# Substitutions at a Nanobody Interface with a Bleomycin Resistance Protein

The target is a bleomycin resistance protein from Acidobacteriota, possibly one domain of a longer sequence. Proteins of this family protect cells by binding the antibiotic and keeping it from its DNA target.

Target sequence: MKITSVVLPDGRASDTTKPMVAALHHVNVTVSTEEEAAAKNFYGSILGLHQVPKPAGSRQSGAWYQIGGNQLHLSVEDGVRASLSSRHICFSVSDLTEAENRFRDAGVEIVPDPRPIPGTRRFYVRDPGGNQLEIVQQT

The binder is a nanobody, a single antibody domain that reaches its target mainly through three loops, CDR1, CDR2 and CDR3. Its residues are numbered sequentially along the chain shown.

Starting binder sequence: QVQLQESGGGLVQPGGSLRLSCAASGTTSNLLYMGWYRQAPGKERELVASIFGKVIINYAESVEGRFTISRDNVKNTLYLQMNSLKPEDTAMYYCRDMFTDSWGQGTQVTVSS

The two are predicted to dock like this:
Amino acid sequence: MKITSVVLPDGRASDTTKPMVAALHHVNVTVSTEEEAAAKNFYGSILGLHQVPKPAGSRQSGAWYQIGGNQLHLSVEDGVRASLSSRHICFSVSDLTEAENRFRDAGVEIVPDPRPIPGTRRFYVRDPGGNQLEIVQQT
Amino acid sequence: QVQLQESGGGLVQPGGSLRLSCAASGTTSNLLYMGWYRQAPGKERELVASIFGKVIINYAESVEGRFTISRDNVKNTLYLQMNSLKPEDTAMYYCRDMFTDSWGQGTQVTVSS
């Protein structure tokens, strides 16, 4: 039985088939101050993301990038290491083989998919902050 | 764990050159993200040069055009070629594995007129 409503404190039913979260709005990754320049090169040049202006009055450090209808925000945060974490963002790419070649040519280590999913092609890399990234073939 | 050992420091006159080496050993030899730092007396440690992968290289403004970071993956060694040395370059120089936050013990560079 699928629950499609919830009784509110005033006795009214609510529609539980409509998700509270409408969409992913943006993602944020952090790098340290000394990693910022390398990270901007990584996201802007190796990944080829288009940089967009940050809001007026915002900090000068970091950068915002457009990814389809969403954004990636690169911000600076010192005193944090992410190199061992499996937390990650997944990027969909139009040509996984071309993406793999670009990473290899840039000397970025490619980590193979440890848990293959039928019909899904992917691999993992780390950015200059040690953030794990999944790279998946767009279907 | 990675172990790092710097060498190649010494005393040199202004305008001279030195090549620093950082030999890496231990259980991690990935060396994906490496850097050279320096610390002059009375100053904070500063990043001089870094290399991420093969192609993402950054230099401090004060050394750009004079210093070159490179590595030899066969020898598992990071280099810093320092040309046109100035008295301001006098410092203890350290290599660092940026991901593991592992440091070498340092090698002294002294540039005196």
């Amino acid at each position: 039985m699928k629950i499609t409503s919830v009784v509110l404190p005033d006795g009214r039913a609510s529609d539980t088939t409509k998700p509270m979260v409408a969409a992913l709005h943006h993602v944020n990754v952090t790098v340290s101050t000394e990693e910022e320049a390398a990270a901007k090169n990584f996201y802007g040049s190796i990944l080829g993301l288009h940089q967009v202006p940050k809001p007026a009055g915002s900090r000068q450090s970091g950068a915002w990038y457009q990814i389809g209808g969403n954004q990636l925000h690169l911000s600076v945060e010192d005193g944090v290491r992410a190199s061992l974490s499996s937390r990650h963002i997944c990027f969909s790419v139009s040509d996984l083989t071309e993406a793999e070649n670009r990473f290899r040519d840039a000397g970025v280590e490619i980590v193979p998919d440890p848990r293959p999913i039928p019909g899904t092609r992917r691999f993992y890399v780390r950015d200059p902050g040690g953030n794990q990234l999944e790279i998946v073939q767009q279907t | 764990q990675v172990q790092l050992q710097e060498s190649g420091g010494g005393l040199v006159q202004p305008g001279g050159s030195l090549r620093l080496s950082c030999a890496a050993s231990g259980t991690t030899s990935n060396l994906l993200y490496m850097g050279w730092y320096r610390q002059a007396p009375g100053k904070e440690r500063e990043l001089v040069a870094s290399i991420f992968g093969k192609v993402i290289i950054n230099y401090a403004e004060s050394v750009e055009g004079r210093f070159t970071i490179s590595r030899d993956n066969v020898k598992n060694t990071l280099y810093l070629q320092m040309n046109s040395l100035k008295p301001e370059d006098t410092a203890m120089y350290y290599c660092r594995d940026m991901f593991t936050d592992s440091w070498g013990q340092g090698t002294q560079v002294t540039v005196s007129s």

The site combines several surfaces of the target. One helix offers the acidic pair E34 and E35, then A37, A38, N41, F42 and I46. Beside it lie A106, the loop residues G107, V108 and E109, and a stretch from R126 to G130. In the starting design, binder R96 formed a salt bridge with target E34, Y37 hydrogen-bonded to the same residue, and CDR2 residues F52 and I56 covered the greasy patch around F42. Both the structures and the outcomes below were computed, not measured in a laboratory.

1. Round 1 made the substitution F to Y at position 52, in CDR2. It likely favors complex formation, and it was carried forward. F52 had packed against target F42, D127 and P128. Y52 kept those contacts, added V108, and hydrogen-bonded through its side chain to the backbone of R126. The tyrosine hydroxyl probably helped by adding a polar contact to an aromatic ring that already fitted.

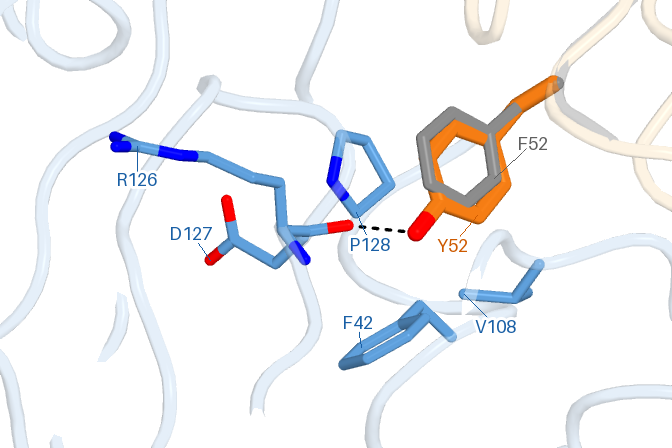
F to Y at position 52, old side chain gray and new one orange, near target residues F42, V108, R126, D127 and P128 in blue. Here and below, any dashes link polar atoms that lie close in one sampled model; only those that persist from model to model count as bonds in the text.

2. Round 2 made the substitution M to F at position 98, in CDR3. The variant was predicted to bind the target better, and became the best design so far. M98 had made only slight contact with target E34, whereas F98 packed against E35. Elsewhere, binder N30 lost its hydrogen bond to E109 and F99 its contact with P128. The larger aromatic surface at position 98 may have outweighed those losses.

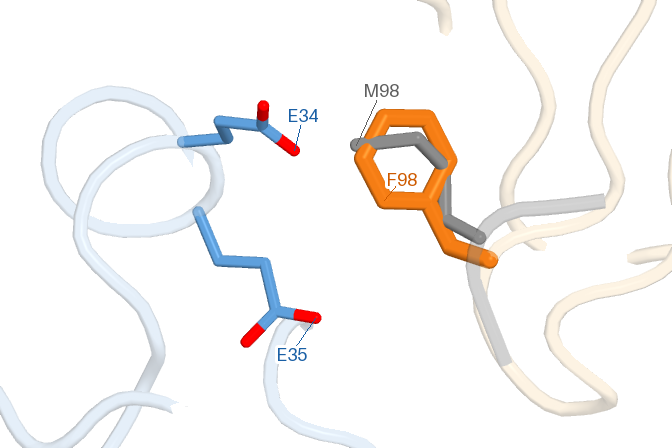
M to F at position 98, beside target residues E34 and E35.

3. Round 3 made the substitution Y to K at position 33, in CDR1. Its predicted effect on binding was strongly negative, so the best design so far stood. Y33 had packed against target E35 and P128. K33 only grazed E35, A38 and P128, although binder L47 and Y52 gained contacts with E34 and R126. Lysine's charge could in principle suit E35, but no salt bridge formed, and the loss of the tyrosine's packing probably hurt.

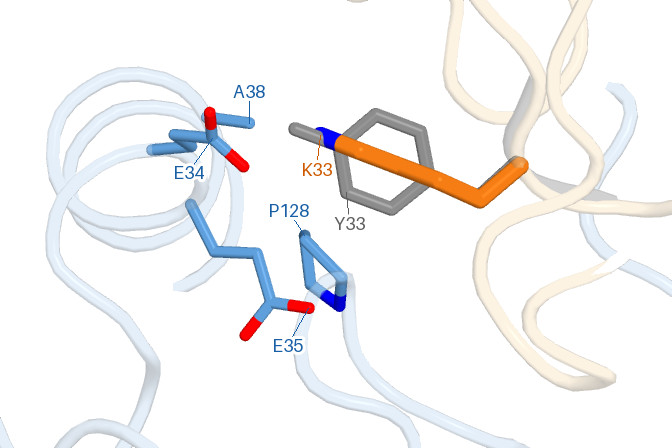
Y to K at position 33, near target residues E34, E35, A38 and P128.

4. Round 4 made two CDR2 substitutions together, G to Y at position 53 and I to W at position 56. With them, the binder was predicted to hold the target far less firmly, and neither was kept. G53 had lain lightly against target A106 and G107, while I56 had filled a pocket formed by A38, N41, F42 and I46. The model gave no reliable placement for the new side chains, so their contacts cannot be read. Added bulk is a possible cause, but the pair does not show which residue was responsible.

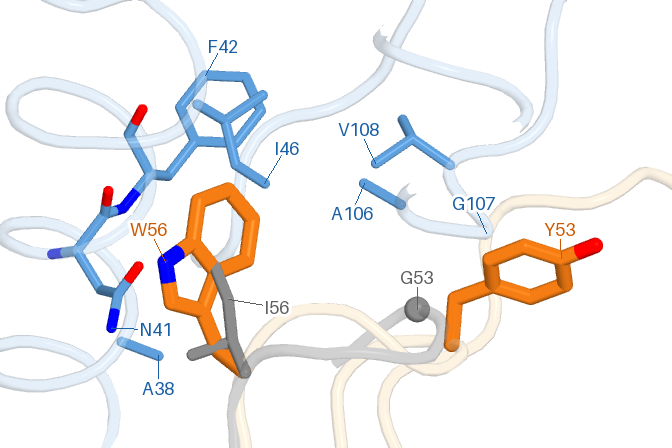
G to Y at position 53 and I to W at position 56, laid onto the earlier design's pose, near target residues A38, N41, F42, I46, A106, G107 and V108.

5. Round 5 made the substitution F to N at position 99, in CDR3. Should the binder acquire it, the complex is expected to be less stable, and the substitution was dropped. F99 had packed against target S83, R126 and G130, with its backbone hydrogen-bonded to S83. N99 kept the backbone bond but lost the packing. Gains by binder L32 on V108 and D101 on R81 did not compensate, probably because asparagine is smaller and more polar than phenylalanine.

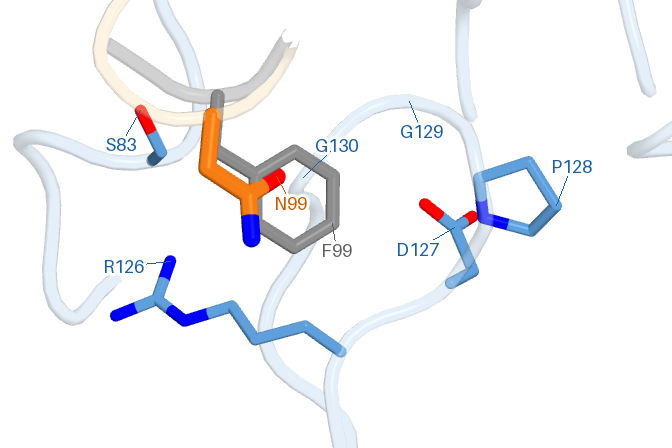
F to N at position 99, near target residues S83, R126, D127, P128, G129 and G130.

6. Round 6 made two CDR1 substitutions together, S to K at position 29 and Y to M at position 33. The pair likely favors complex formation, and both were carried forward. Position 29 touched target E109 only lightly before and after. M33 kept the contact with E35 but gave up P128, while binder L32, L47 and Y52 gained packing on V108, E34 and R126 respectively. Those gains may account for the improvement, but the two substitutions were not separated.

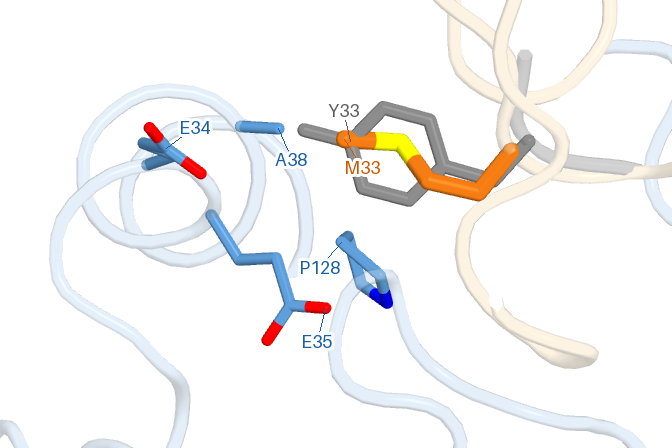
Y to M at position 33, near target residues E34, E35, A38 and P128.

7. Round 7 made the substitution T to Q at position 100, in CDR3. The variant was predicted to bind the target about as well, and it was not adopted. Both T100 and Q100 made only marginal contact with target R81. The longer polar side chain found no firm partner, which fits the absence of a clear effect.

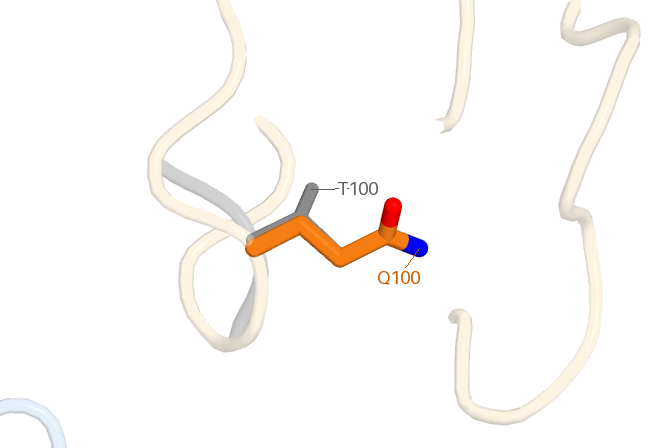
T to Q at position 100, with no target residue close enough to be drawn.

8. Round 8 made the substitution N to I at position 58, at the end of CDR2. Its predicted effect on binding was neutral, and N58 was retained. N58 had packed against target A37, and I58 reached both A37 and A38. The small extra nonpolar contact apparently added little.

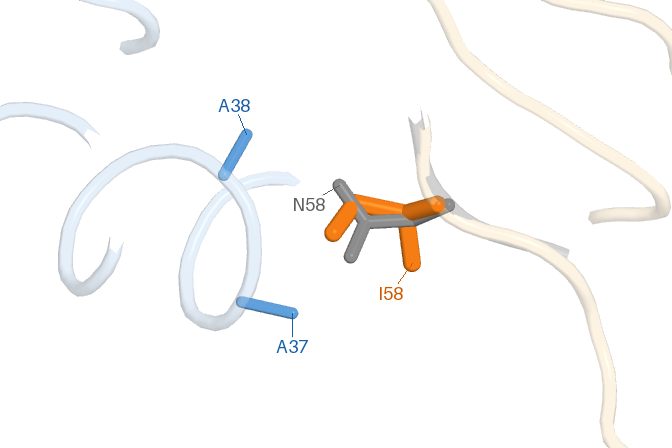
N to I at position 58, beside target residues A37 and A38.

9. Round 9 made the substitution R to A at position 96, in CDR3. With it, the binder was predicted to hold the target less firmly, and R96 was kept. The arginine had formed a salt bridge with target E34. A96 had no lasting contact with the target, so the loss of that charge pairing is the likely reason.

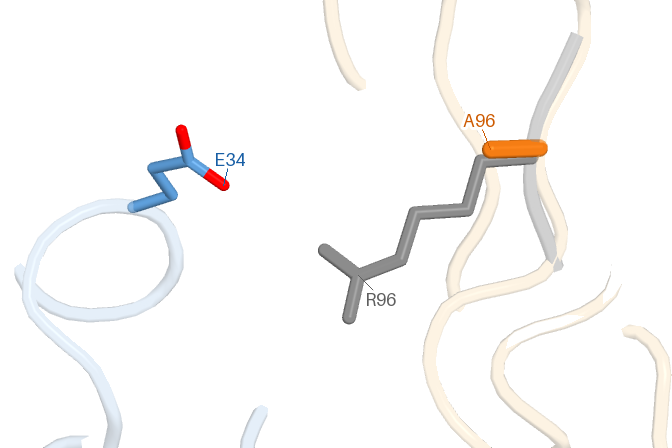
R to A at position 96, beside target residue E34.

10. Round 10 made two substitutions together, V to I at position 55 in CDR2 and F to I at position 98 in CDR3. A binder with both is expected to form a less stable complex, and neither was kept. I55 still packed against target A106, and I98 still packed against E35. Binder F99 gained P128 and G129 but lost R126, and L32 lost V108. These mixed shifts do not clearly explain the result, nor do they show which substitution caused it.

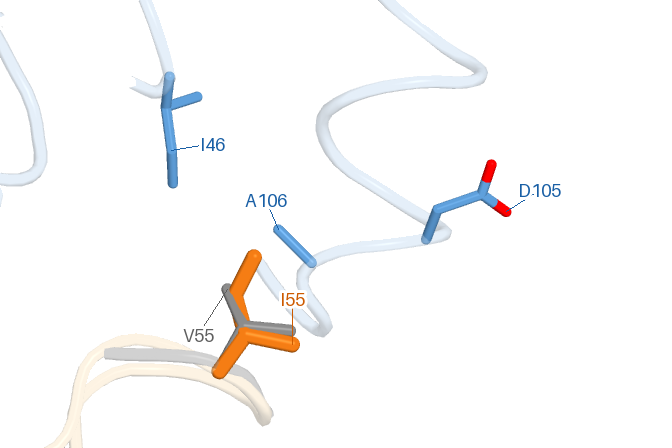
V to I at position 55, near target residues I46, D105 and A106.

11. Round 11 made the substitution F to Q at position 98. It likely disfavors complex formation, and F98 stayed. Q98 still packed against target E35 and even gained a hydrogen bond to it, while binder N58 lost its contact with A37. The new polar bond probably did not make up for the lost aromatic surface.

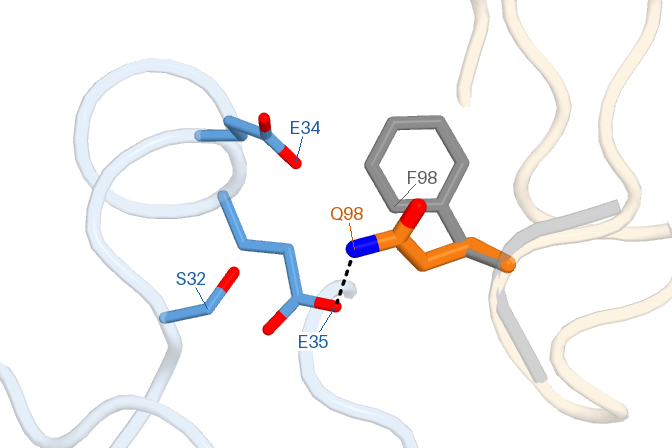
F to Q at position 98, near target residues S32, E34 and E35.

12. Round 12 made two substitutions together, L to E at position 32 in CDR1 and F to Y at position 99 in CDR3. The variant was predicted to bind the target much worse, and both were dropped. L32 had packed against target V108 and R126. E32 instead packed against E109 and hydrogen-bonded to its backbone, which put two negative charges close together. Y99 kept the contacts of F99 and added a side-chain hydrogen bond to the backbone of D127. Binder M33 gained P128, and N58 lost A37. Charge repulsion at E109 is a plausible cause, but the pair leaves it unproven.

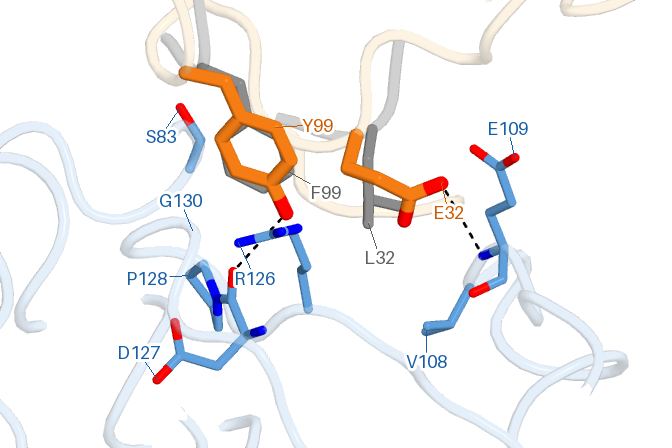
L to E at position 32 and F to Y at position 99, near target residues S83, V108, E109, R126, D127, P128 and G130.

13. Round 13 made the substitution Y to F at position 52, reversing the first round in the newer background. Its predicted effect on binding was negative, and Y52 was kept. F52 still packed against target F42, V108, D127 and P128, but lost both its packing on R126 and the hydrogen bond to that residue's backbone. Binder L32 also lost R126. The missing hydroxyl is the likeliest reason.

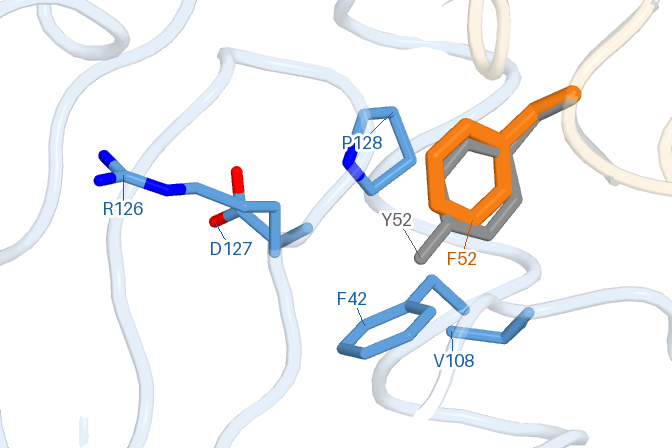
Y to F at position 52, near target residues F42, V108, R126, D127 and P128.

14. Round 14 made the substitution Y to D at position 52. With it, the binder was predicted to hold the target far less firmly, and Y52 again stayed. The model could not place D52 dependably, so no new contacts can be described. A short, charged side chain probably cannot replace the broad aromatic surface that had covered F42 and P128.

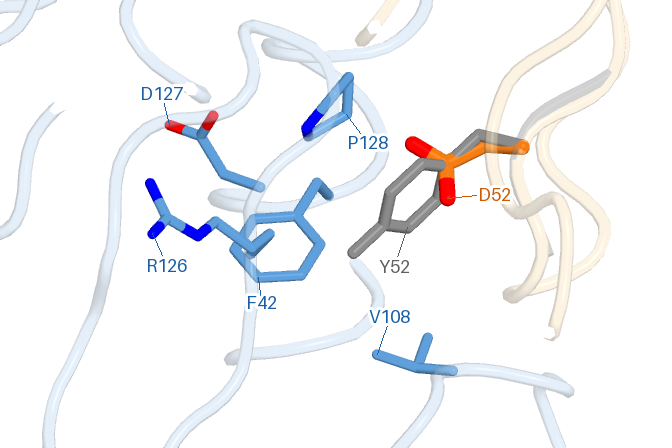
Y to D at position 52, laid onto the earlier design's pose, near target residues F42, V108, R126, D127 and P128.

15. Round 15 made the substitution F to G at position 98. Given this change, the complex is expected to be less stable, and F98 was retained. Where the phenylalanine had packed against target E35, G98 made only a faint contact. Glycine has no side chain with which to fill the space, which probably explains the loss.

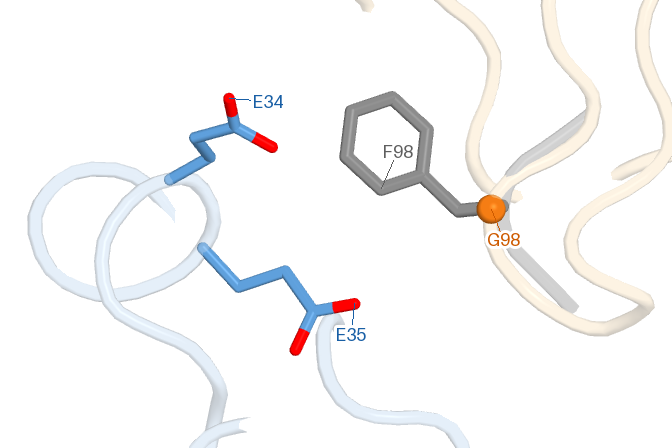
F to G at position 98, beside target residues E34 and E35.

16. Round 16 made the substitution G to Y at position 53, this time alone. It likely disfavors complex formation strongly, and G53 was kept. Y53 packed against target F42, I46, G107, V108 and P128, and hydrogen-bonded to the backbone of R126. Its neighbors shifted, however: binder L32 exchanged V108 and R126 for E109, M33 exchanged E35 for R126, and Y52 gained A38. The bulky ring may have cost more by disturbing these residues than its own contacts returned.

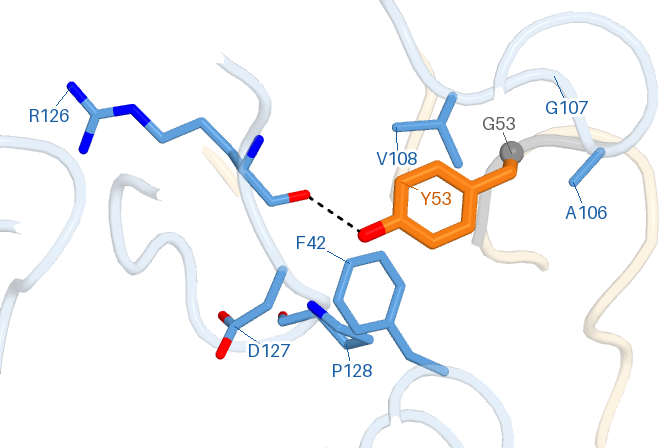
G to Y at position 53, near target residues F42, A106, G107, V108, R126, D127 and P128.

17. Round 17 made the substitution L to M at position 32. The variant was predicted to bind the target about as well, and L32 was kept. M32 still packed against target V108 but exchanged R126 for E109. Both side chains are nonpolar and similar in size, which fits the neutral result.

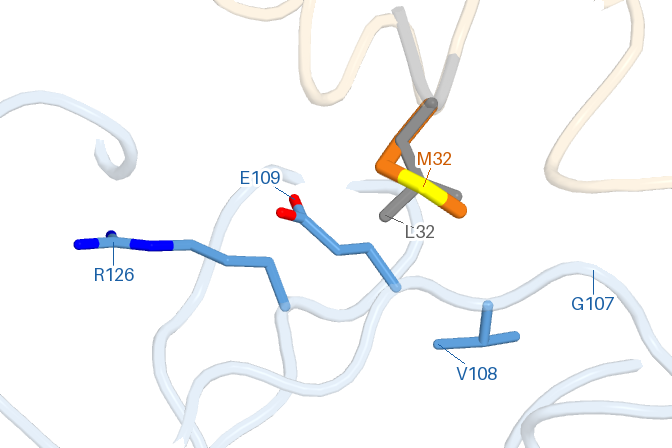
L to M at position 32, near target residues G107, V108, E109 and R126.

The overall best was therefore the design reached in round 6, carrying Y52, F98, K29 and M33. It was predicted to bind far better than the starting design.

Final binder sequence: QVQLQESGGGLVQPGGSLRLSCAASGTTKNLLMMGWYRQAPGKERELVASIYGKVIINYAESVEGRFTISRDNVKNTLYLQMNSLKPEDTAMYYCRDFFTDSWGQGTQVTVSS

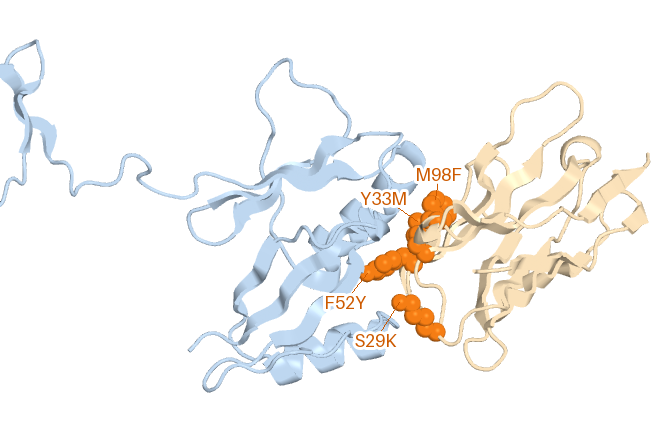
The whole final complex, target pale blue and binder pale orange, with the side chains that differ from the start as orange spheres.

What this target wants from a binder, as far as the predictions go, is aromatic and nonpolar surface placed around a few polar anchors. At position 52 they favor tyrosine, whose ring covers F42 and P128 and whose hydroxyl reaches the backbone of R126; phenylalanine did worse, and aspartate far worse. Position 98, facing E35, favors phenylalanine over methionine, glutamine or glycine, while isoleucine was tried only in a pair. Position 99 favors phenylalanine over asparagine, with tyrosine unresolved. Position 96 calls for arginine to pair with E34.

In CDR1, position 33 favors an uncharged side chain that packs on E35. Methionine served there, though only alongside K29, and lysine fared badly. Position 32 accepts leucine or methionine against V108, and a negative charge near E109 is best avoided, though that evidence comes from a pair. Position 53 should stay glycine, since tyrosine alone was strongly unfavorable despite its many contacts. I56 fills its pocket well, but its replacement was never tested separately. Positions 58 and 100 tolerated change and offer little to gain. The broader lesson is that a new contact helps only if the neighboring ones survive it.